# Mutations in a minibinder designed against a Helicobacter methyltransferase

The target was methylated-DNA--protein-cysteine methyltransferase from Helicobacter.

Target sequence: MKSNSSQSHWTTYQSPLGILFLEFKNGYLTQLCFQDKSAFYKEFLPHPHCCSSTPQYNALTQTLLWLESYFQGQIPSFLPPLLLGGSRFEKEVWEILLDIPYGKTMSYGQIAKHIAQSREIPKMSAQAVGMAASRNKIAIIIPCHRVIGKDGNLRGYAGGLDKKIELLKLEGILR

Starting binder sequence: SKKLEKIAKRYLKRYEKREKEFFKLLEKIEKSGEDSPEGKKDQKKAYKILENMALIIKELAKELKEEAKQ

The predicted pose of the binder on its target:
Amino acid sequence: MKSNSSQSHWTTYQSPLGILFLEFKNGYLTQLCFQDKSAFYKEFLPHPHCCSSTPQYNALTQTLLWLESYFQGQIPSFLPPLLLGGSRFEKEVWEILLDIPYGKTMSYGQIAKHIAQSREIPKMSAQAVGMAASRNKIAIIIPCHRVIGKDGNLRGYAGGLDKKIELLKLEGILR
Amino acid sequence: SKKLEKIAKRYLKRYEKREKEFFKLLEKIEKSGEDSPEGKKDQKKAYKILENMALIIKELAKELKEEAKQ
């Protein structure tokens, strides 16, 4: 019986915003995050690694093509294969985030309303949506940086507010 | 697709060589302690190797994009 001990493969990518860590598992991209210099090595010491497997090739190359296009100011026309690892609610939020177009934003309240309507309940907590968005493991491609407060407040971002600002500037949302 | 795989394999050979060096340094840092003089020196070396690894993958990404245009 297979346990969840399948090999995890990671690599790096030099972006204009700094080094990104990419994690692949079972032919899917499972994590994309900005590197934290002060603690980066603690994240990797217990991980087995391998970038040479042919089953990882497609996810790796599609992710690299996506990132290269995105950071050149283009709108990628495809998604690499993604594995969304989280609670049912978190995945529901992240699926809505994936639909926010390049250069557009949604508020936490708008996302909460969408979920409430979808579930046929009177209301959904915008705060709970914010928590789910903050737990996004695939930065940039799942565009949690495109969620801002109704008043224009950026609130927060898992990679740090400086990264959120830079991504929003890249997309022409901010100057 | 078979062409993109050939390109990826070439770059990944270079990447794996640097990756081995990177993990060797991480093991040294764990033994010496991140706040020790040796640990701080090895962290600088590890970051330079990480930057090199990231640049190898960036070169791969650029070549993949050029090939995809054809």

All structures and effects were computed, not measured, with each outcome drawn from a comparison of predicted interfaces.

## E19->L

E19->L, in the binder's first helix, was predicted to destabilize the complex strongly, so the starting sequence remained the working design. The glutamate had rested against target H49, whereas leucine met P48. In the second helix, binder A54 lost contact with target I19, and binder I57 and A61 with target Y13. These distant losses suggested that the branched side chain had shifted the binder's seating.

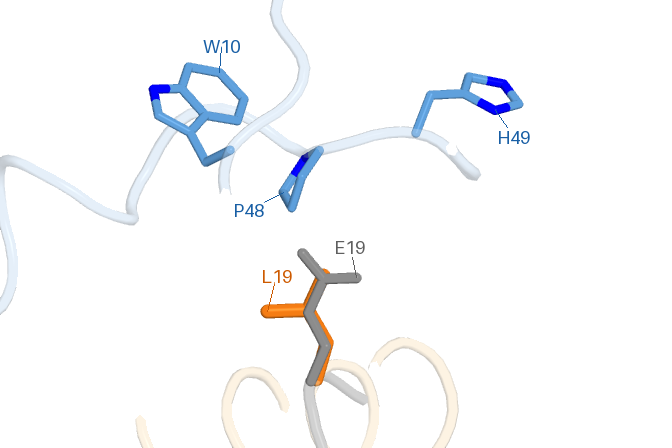
E19->L near target W10, P48 and H49, with the old side chain in gray, the new one in orange and target residues in blue. These views use one predicted model apiece and draw its polar contacts as dashes; the discussion ignores those that don't recur across predictions.

## A8->G

A8->G left the predicted stability of the complex essentially unchanged and was not retained. The alanine, in the first helix, had lain against target Y57. Glycine formed a backbone hydrogen bond to that tyrosine, which may have offset the missing methyl group. Binder L64 also lost contact with target L65.

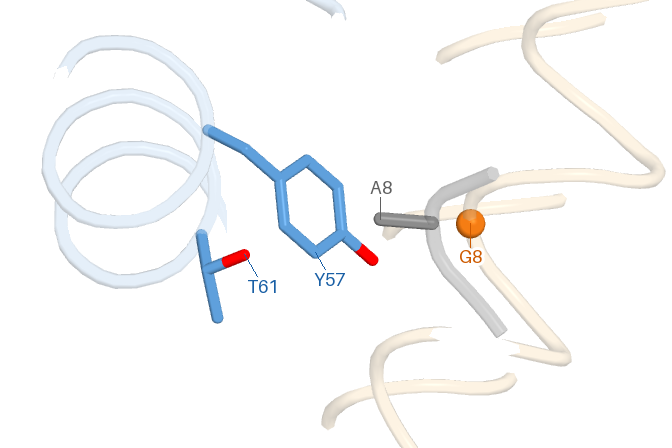
A8->G with target Y57 and T61.

## A61->L

A large destabilization was predicted for A61->L, and the mutation was discarded. The alanine, in the second helix, had fitted against target Y13, L64 and E68. With leucine, the binder could not be placed reliably on the target. The likely explanation was that this close approach had room for a methyl group but not for a branched side chain.

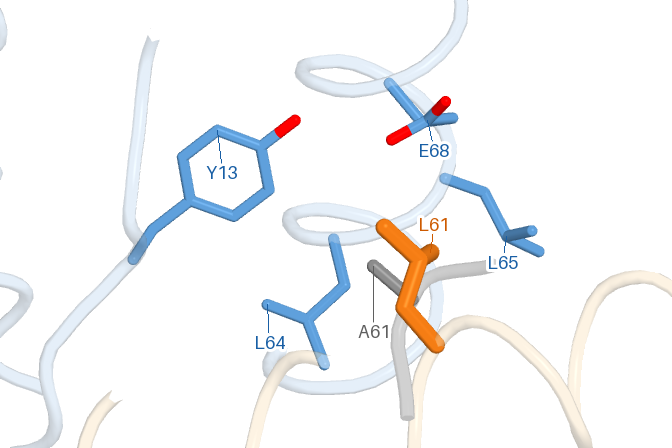
A61->L with target Y13, L64, L65 and E68.

## E5->D + L12->N

Together, the first-helix mutations E5->D + L12->N were predicted to destabilize the complex, and neither was kept. Aspartate stayed against target Y57 but lacked the backbone hydrogen bond made by E5. Binder L12 had contacted target L60, whereas asparagine only grazed Y57. Binder A61 also lost target Y13. Replacing a hydrophobic contact with a short polar group was a plausible cause, but the two effects were not separated.

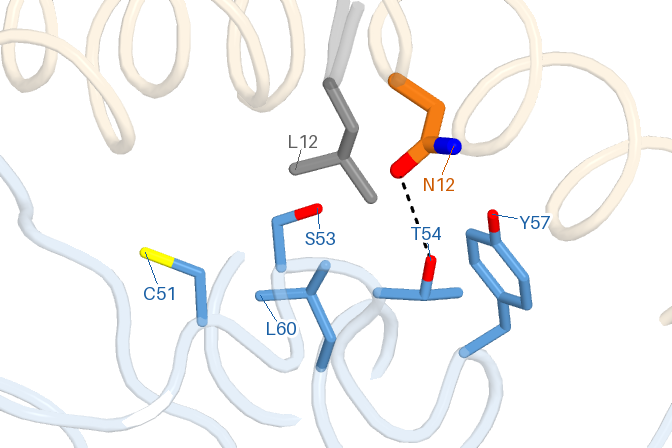
L12->N with target C51, S53, T54, Y57 and L60.

## L12->M + A54->Y

The candidate carrying L12->M + A54->Y was predicted to destabilize the complex severely and was dropped. No dependable binding arrangement emerged. Previously, binder L12 had touched target L60, and binder A54 had sat against target Q14 and I19 with a backbone hydrogen bond to T12. Methionine resembles leucine in size and character, so crowding by tyrosine seemed the likelier cause, although this pair could not establish it.

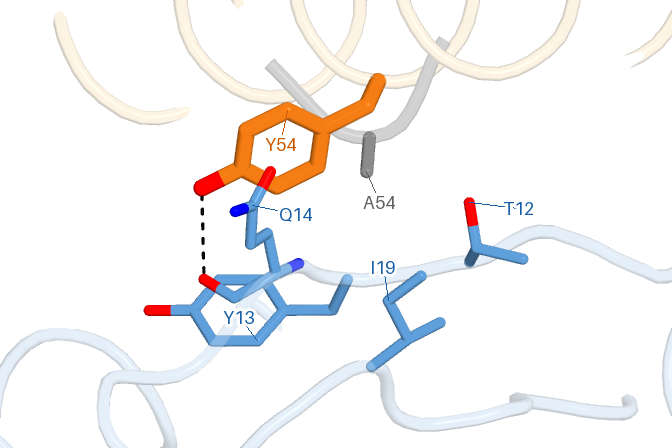
A54->Y with target T12, Y13, Q14 and I19.

## E5->K

E5->K was predicted to neither stabilize nor destabilize the complex appreciably, and the working design kept E5. Lysine maintained contact with target Y57 without the backbone hydrogen bond. Tolerance of the charge reversal suggested that the tyrosine ring mainly used the aliphatic stem common to both side chains.

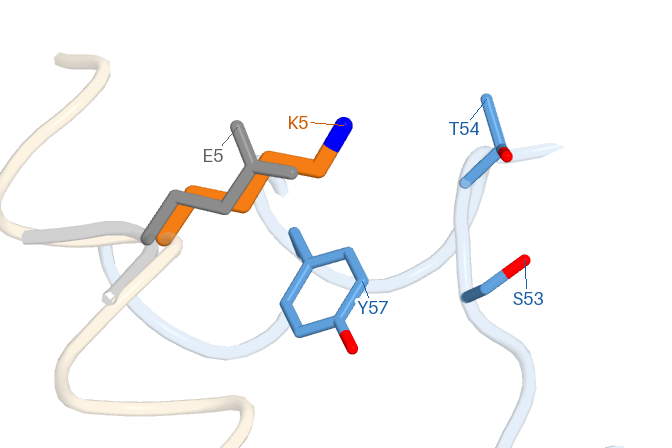
E5->K with target S53, T54 and Y57.

## L4->A

Shortening the side chain with L4->A was predicted to destabilize the complex, so leucine stayed. L4, near the start of the first helix, had made a backbone hydrogen bond to target Y57, and alanine had no persistent contact. Because alanine has the same backbone, the effect was probably indirect, with leucine perhaps helping to position this end of the helix.

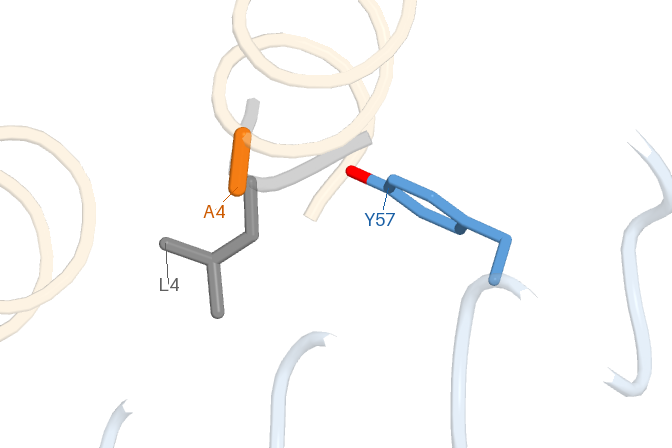
L4->A with target Y57.

## L12->F

No appreciable change in stability was predicted for L12->F, which was not adopted. Phenylalanine preserved the leucine's contact with target L60 and also reached the target loop at C50, C51 and S52. The site evidently accommodated a larger hydrophobic group, but the added contacts brought no clear benefit.

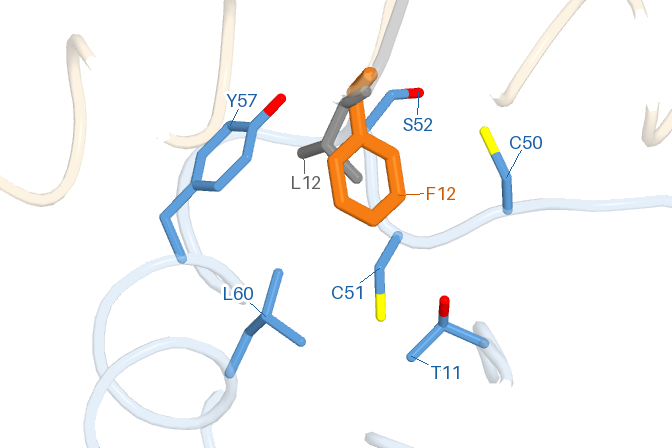
L12->F with target T11, C50, C51, S52, Y57 and L60.

## E5->R

With E5->R, the complex was predicted to be about as stable as before, and the working design was unchanged. Like lysine, arginine lay against target Y57 without the backbone hydrogen bond, while binder A61 lost contact with target Y13. The result again suggested that a long side chain of either charge could serve here.

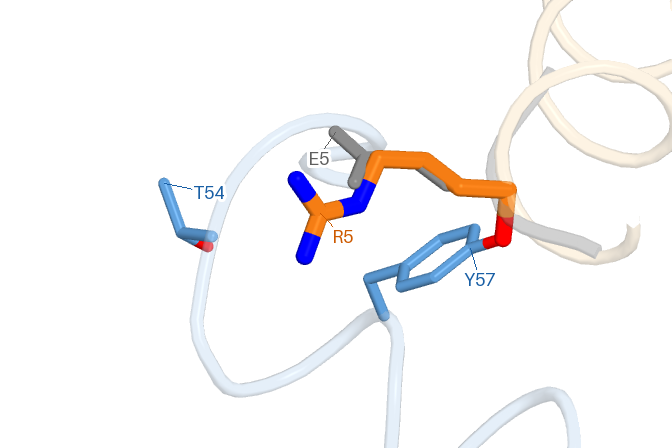
E5->R with target T54 and Y57.

## S1->Q

S1->Q had a negligible predicted effect on the complex and was set aside. The binder's N-terminal serine had only brushed target Y57, and glutamine made no lasting contact. The terminus apparently contributed little to the interface.

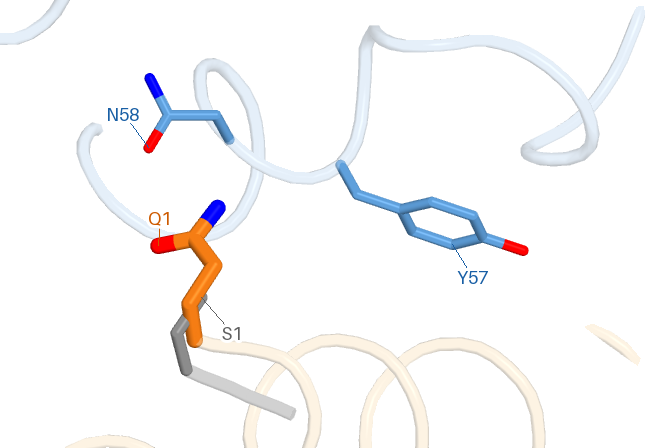
S1->Q with target Y57 and N58.

## E5->S + K58->Y

The combination E5->S + K58->Y was predicted to destabilize the complex substantially and was rejected. Serine gave up the backbone hydrogen bond to target Y57 and kept only marginal contact. In the second helix, K58 had lain against target Y13 and formed a salt bridge with E68. Tyrosine touched Y13 and Q14 but could not replace that charge pair.

Binder K65 gained a hydrogen bond to target S69. However, binder A54 lost its hydrogen bond to target T12, binder A61 lost target E68, and binder L50 lost target F21. Loss of the salt bridge may have loosened the second helix, though the serine could also have contributed.

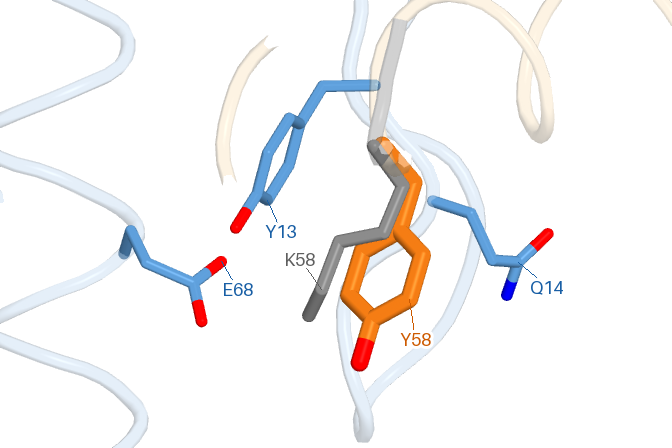
K58->Y with target Y13, Q14 and E68.

## F23->K + L64->Q

F23->K + L64->Q was predicted to destabilize the complex and was not carried forward. Binder F23, in the first helix, had contacted target W10 and F44, whereas lysine only skimmed C50. Binder L64, in the second, had covered target T61, L64 and L65, whereas glutamine retained only T61, with a hydrogen bond. Binder E16 gained packing against target S52, while binder L50 lost target F21 and binder A61 lost target Y13. Both mutations put polar groups at hydrophobic surfaces, and either could have been responsible.

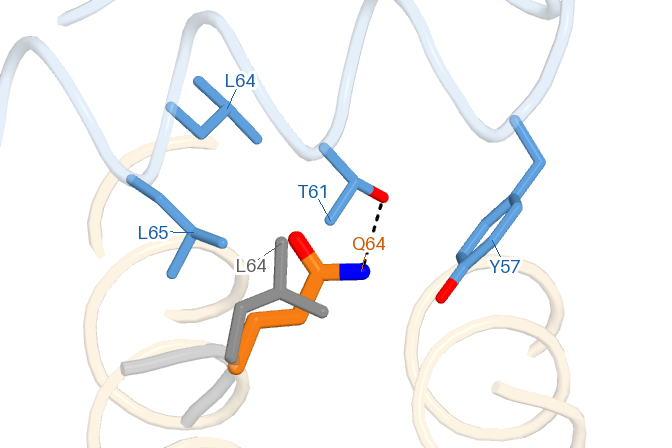
L64->Q with target Y57, T61, L64 and L65.

## A54->F

On its own, A54->F was predicted to destabilize the complex greatly, and alanine was retained. The binder again had no well-defined position. Alanine had let the second helix approach the target strand closely enough for a backbone hydrogen bond to T12, while touching Q14 and I19. An aromatic ring probably blocked that approach, which could also account for the earlier candidate containing A54->Y.

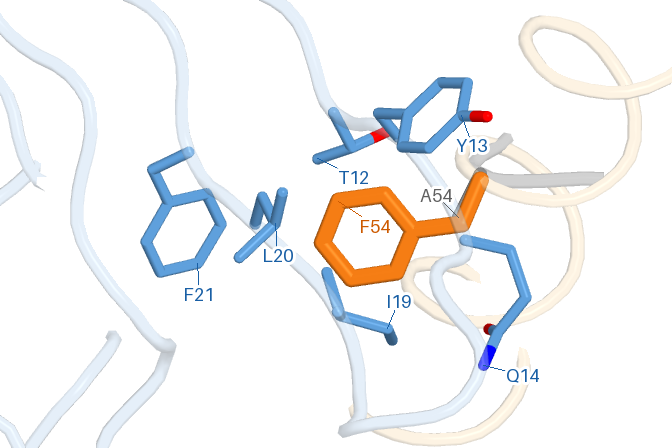
A54->F, overlaid on the working design's pose, with target T12, Y13, Q14, I19, L20 and F21.

## L4->I + E16->K

Marked destabilization was predicted for L4->I + E16->K, and both first-helix mutations were discarded. Neither new residue held a consistent contact, so the hydrogen bonds from binder L4 to target Y57 and from binder E16 to target S52 disappeared. Binder L50 also lost target F21. Position 4 had already proved sensitive, and lysine cannot accept a hydrogen bond as glutamate does, so both mutations may have mattered.

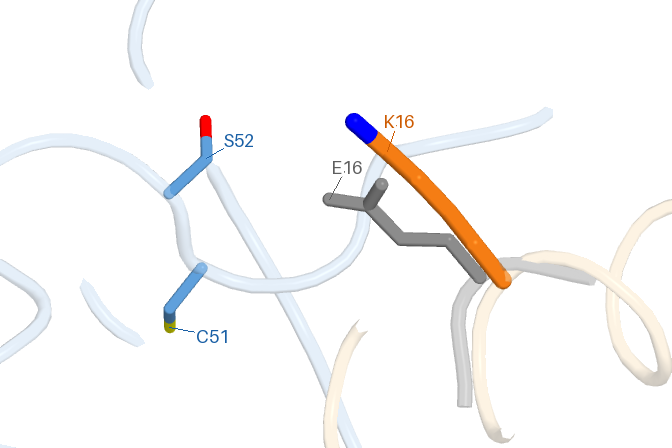
E16->K with target C51 and S52.

## Y47->W

Y47->W was predicted to stabilize the complex, and this candidate became the working design. The tyrosine, in the second helix, had contacted only target K37. Tryptophan kept that contact and extended to I19, Q35 and F40. Binder E51 also gained target I19, while binder L50 lost target F21. The broader indole ring probably covered a partly hydrophobic patch that tyrosine had left exposed.

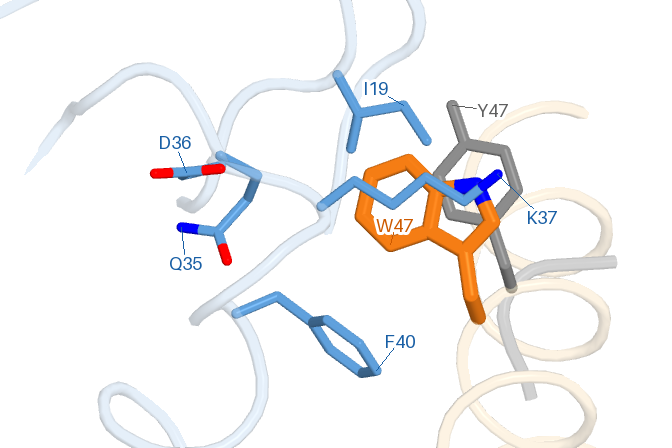
Y47->W with target I19, Q35, D36, K37 and F40.

## F23->A

Added to the W47 working design, F23->A was predicted to leave stability about the same and was not kept. In this background, binder F23 had contacted target F44 and H49, whereas alanine made only slight contact with P48. The ring thus appeared dispensable. This cast some suspicion on L64->Q in the earlier pair, although lysine at position 23 could have carried its own penalty.

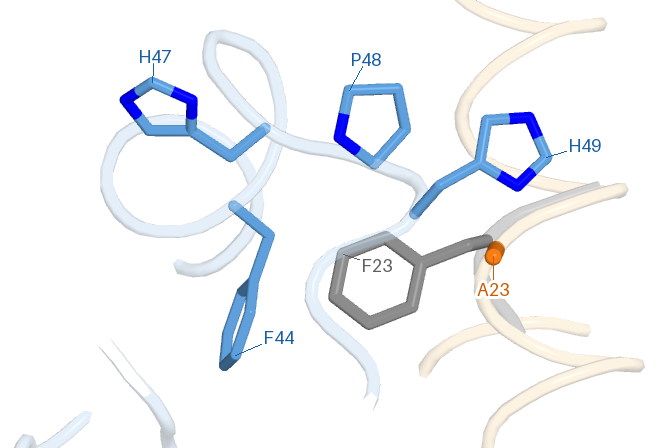
F23->A with target F44, H47, P48 and H49.

## E19->A + I57->M

Jointly, E19->A + I57->M were predicted to stabilize the complex, and both joined W47 in the working design. Binder E19 had been only loosely associated with target W10, H49 and C51, whereas alanine settled against C50. In the second helix, I57 had touched target T12, Y13 and L64, and methionine retained only T12.

Binder Y15 gained a hydrogen bond to target T12, binder E16 gained packing against target S52, and binder F23 reached target H47. Binder K58 lost a hydrogen bond to target Y13. A smaller residue at position 19 may have let the first helix sit closer, consistent with the penalty for leucine, but neither mutation was tested alone.

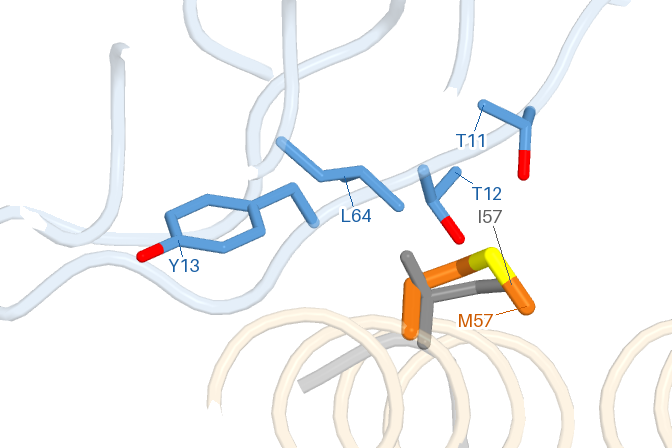
I57->M with target T11, T12, Y13 and L64.

## E30->K

The charge reversal E30->K made little difference to predicted stability, and the working design kept glutamate. E30, late in the first helix, had only glancing contact with target L45, and lysine had no regular partner. Binder L12 gained contact with target C51. Position 30 appeared too peripheral for its charge to matter.

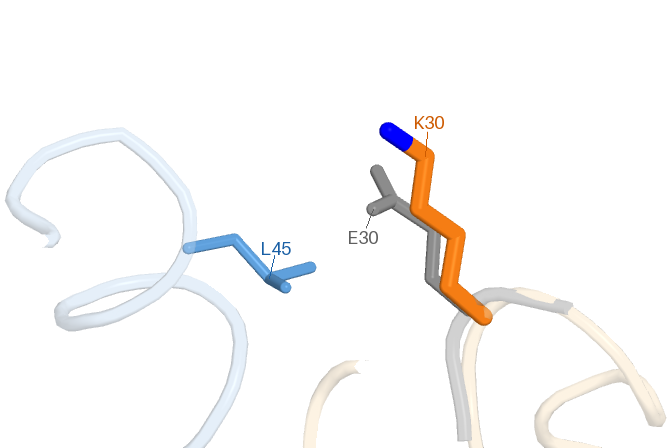
E30->K with target L45.

## Final design

The best design carried E19->A + Y47->W + I57->M. Together, these mutations were predicted to stabilize the complex greatly relative to the start, and the interface was modelled with confidence.

Final binder sequence: SKKLEKIAKRYLKRYEKRAKEFFKLLEKIEKSGEDSPEGKKDQKKAWKILENMALIMKELAKELKEEAKQ

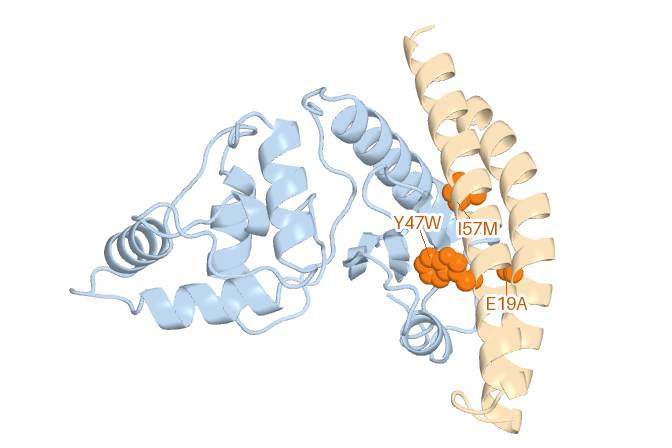
The final complex, with the target in pale blue, the binder in pale orange and side chains that differ from the start as orange spheres.

## What the predictions favored

The predictions favored small side chains where the binder's second helix approached the target most closely. These were binder A54, against the T12 to Q14 strand, and binder A61, against target Y13, L64 and E68. A large aromatic residue was preferred at binder position 47, where tryptophan spanned target I19, Q35, K37 and F40. Binder A19 and M57 were favored as a pair.

Evidence from combined mutations supported keeping hydrophobic binder residues at position 12, facing target L60, and at position 64, facing target L64 and L65. It likewise supported the salt bridge from binder K58 to target E68 and a hydrogen bond acceptor at binder position 16, near target S52. Binder L4 was best left in place. Binder Y15, F22, L50, E34 and K65 also carried the modelled interface but were never varied.

The changes to avoid were bulk at binder positions 54 and 61, leucine at 19, alanine at 4 and, less certainly, polar replacements at 12 and 64. The substitutions tried singly at positions 1, 5, 8, 12, 23 and 30 were tolerated but offered no predicted gain.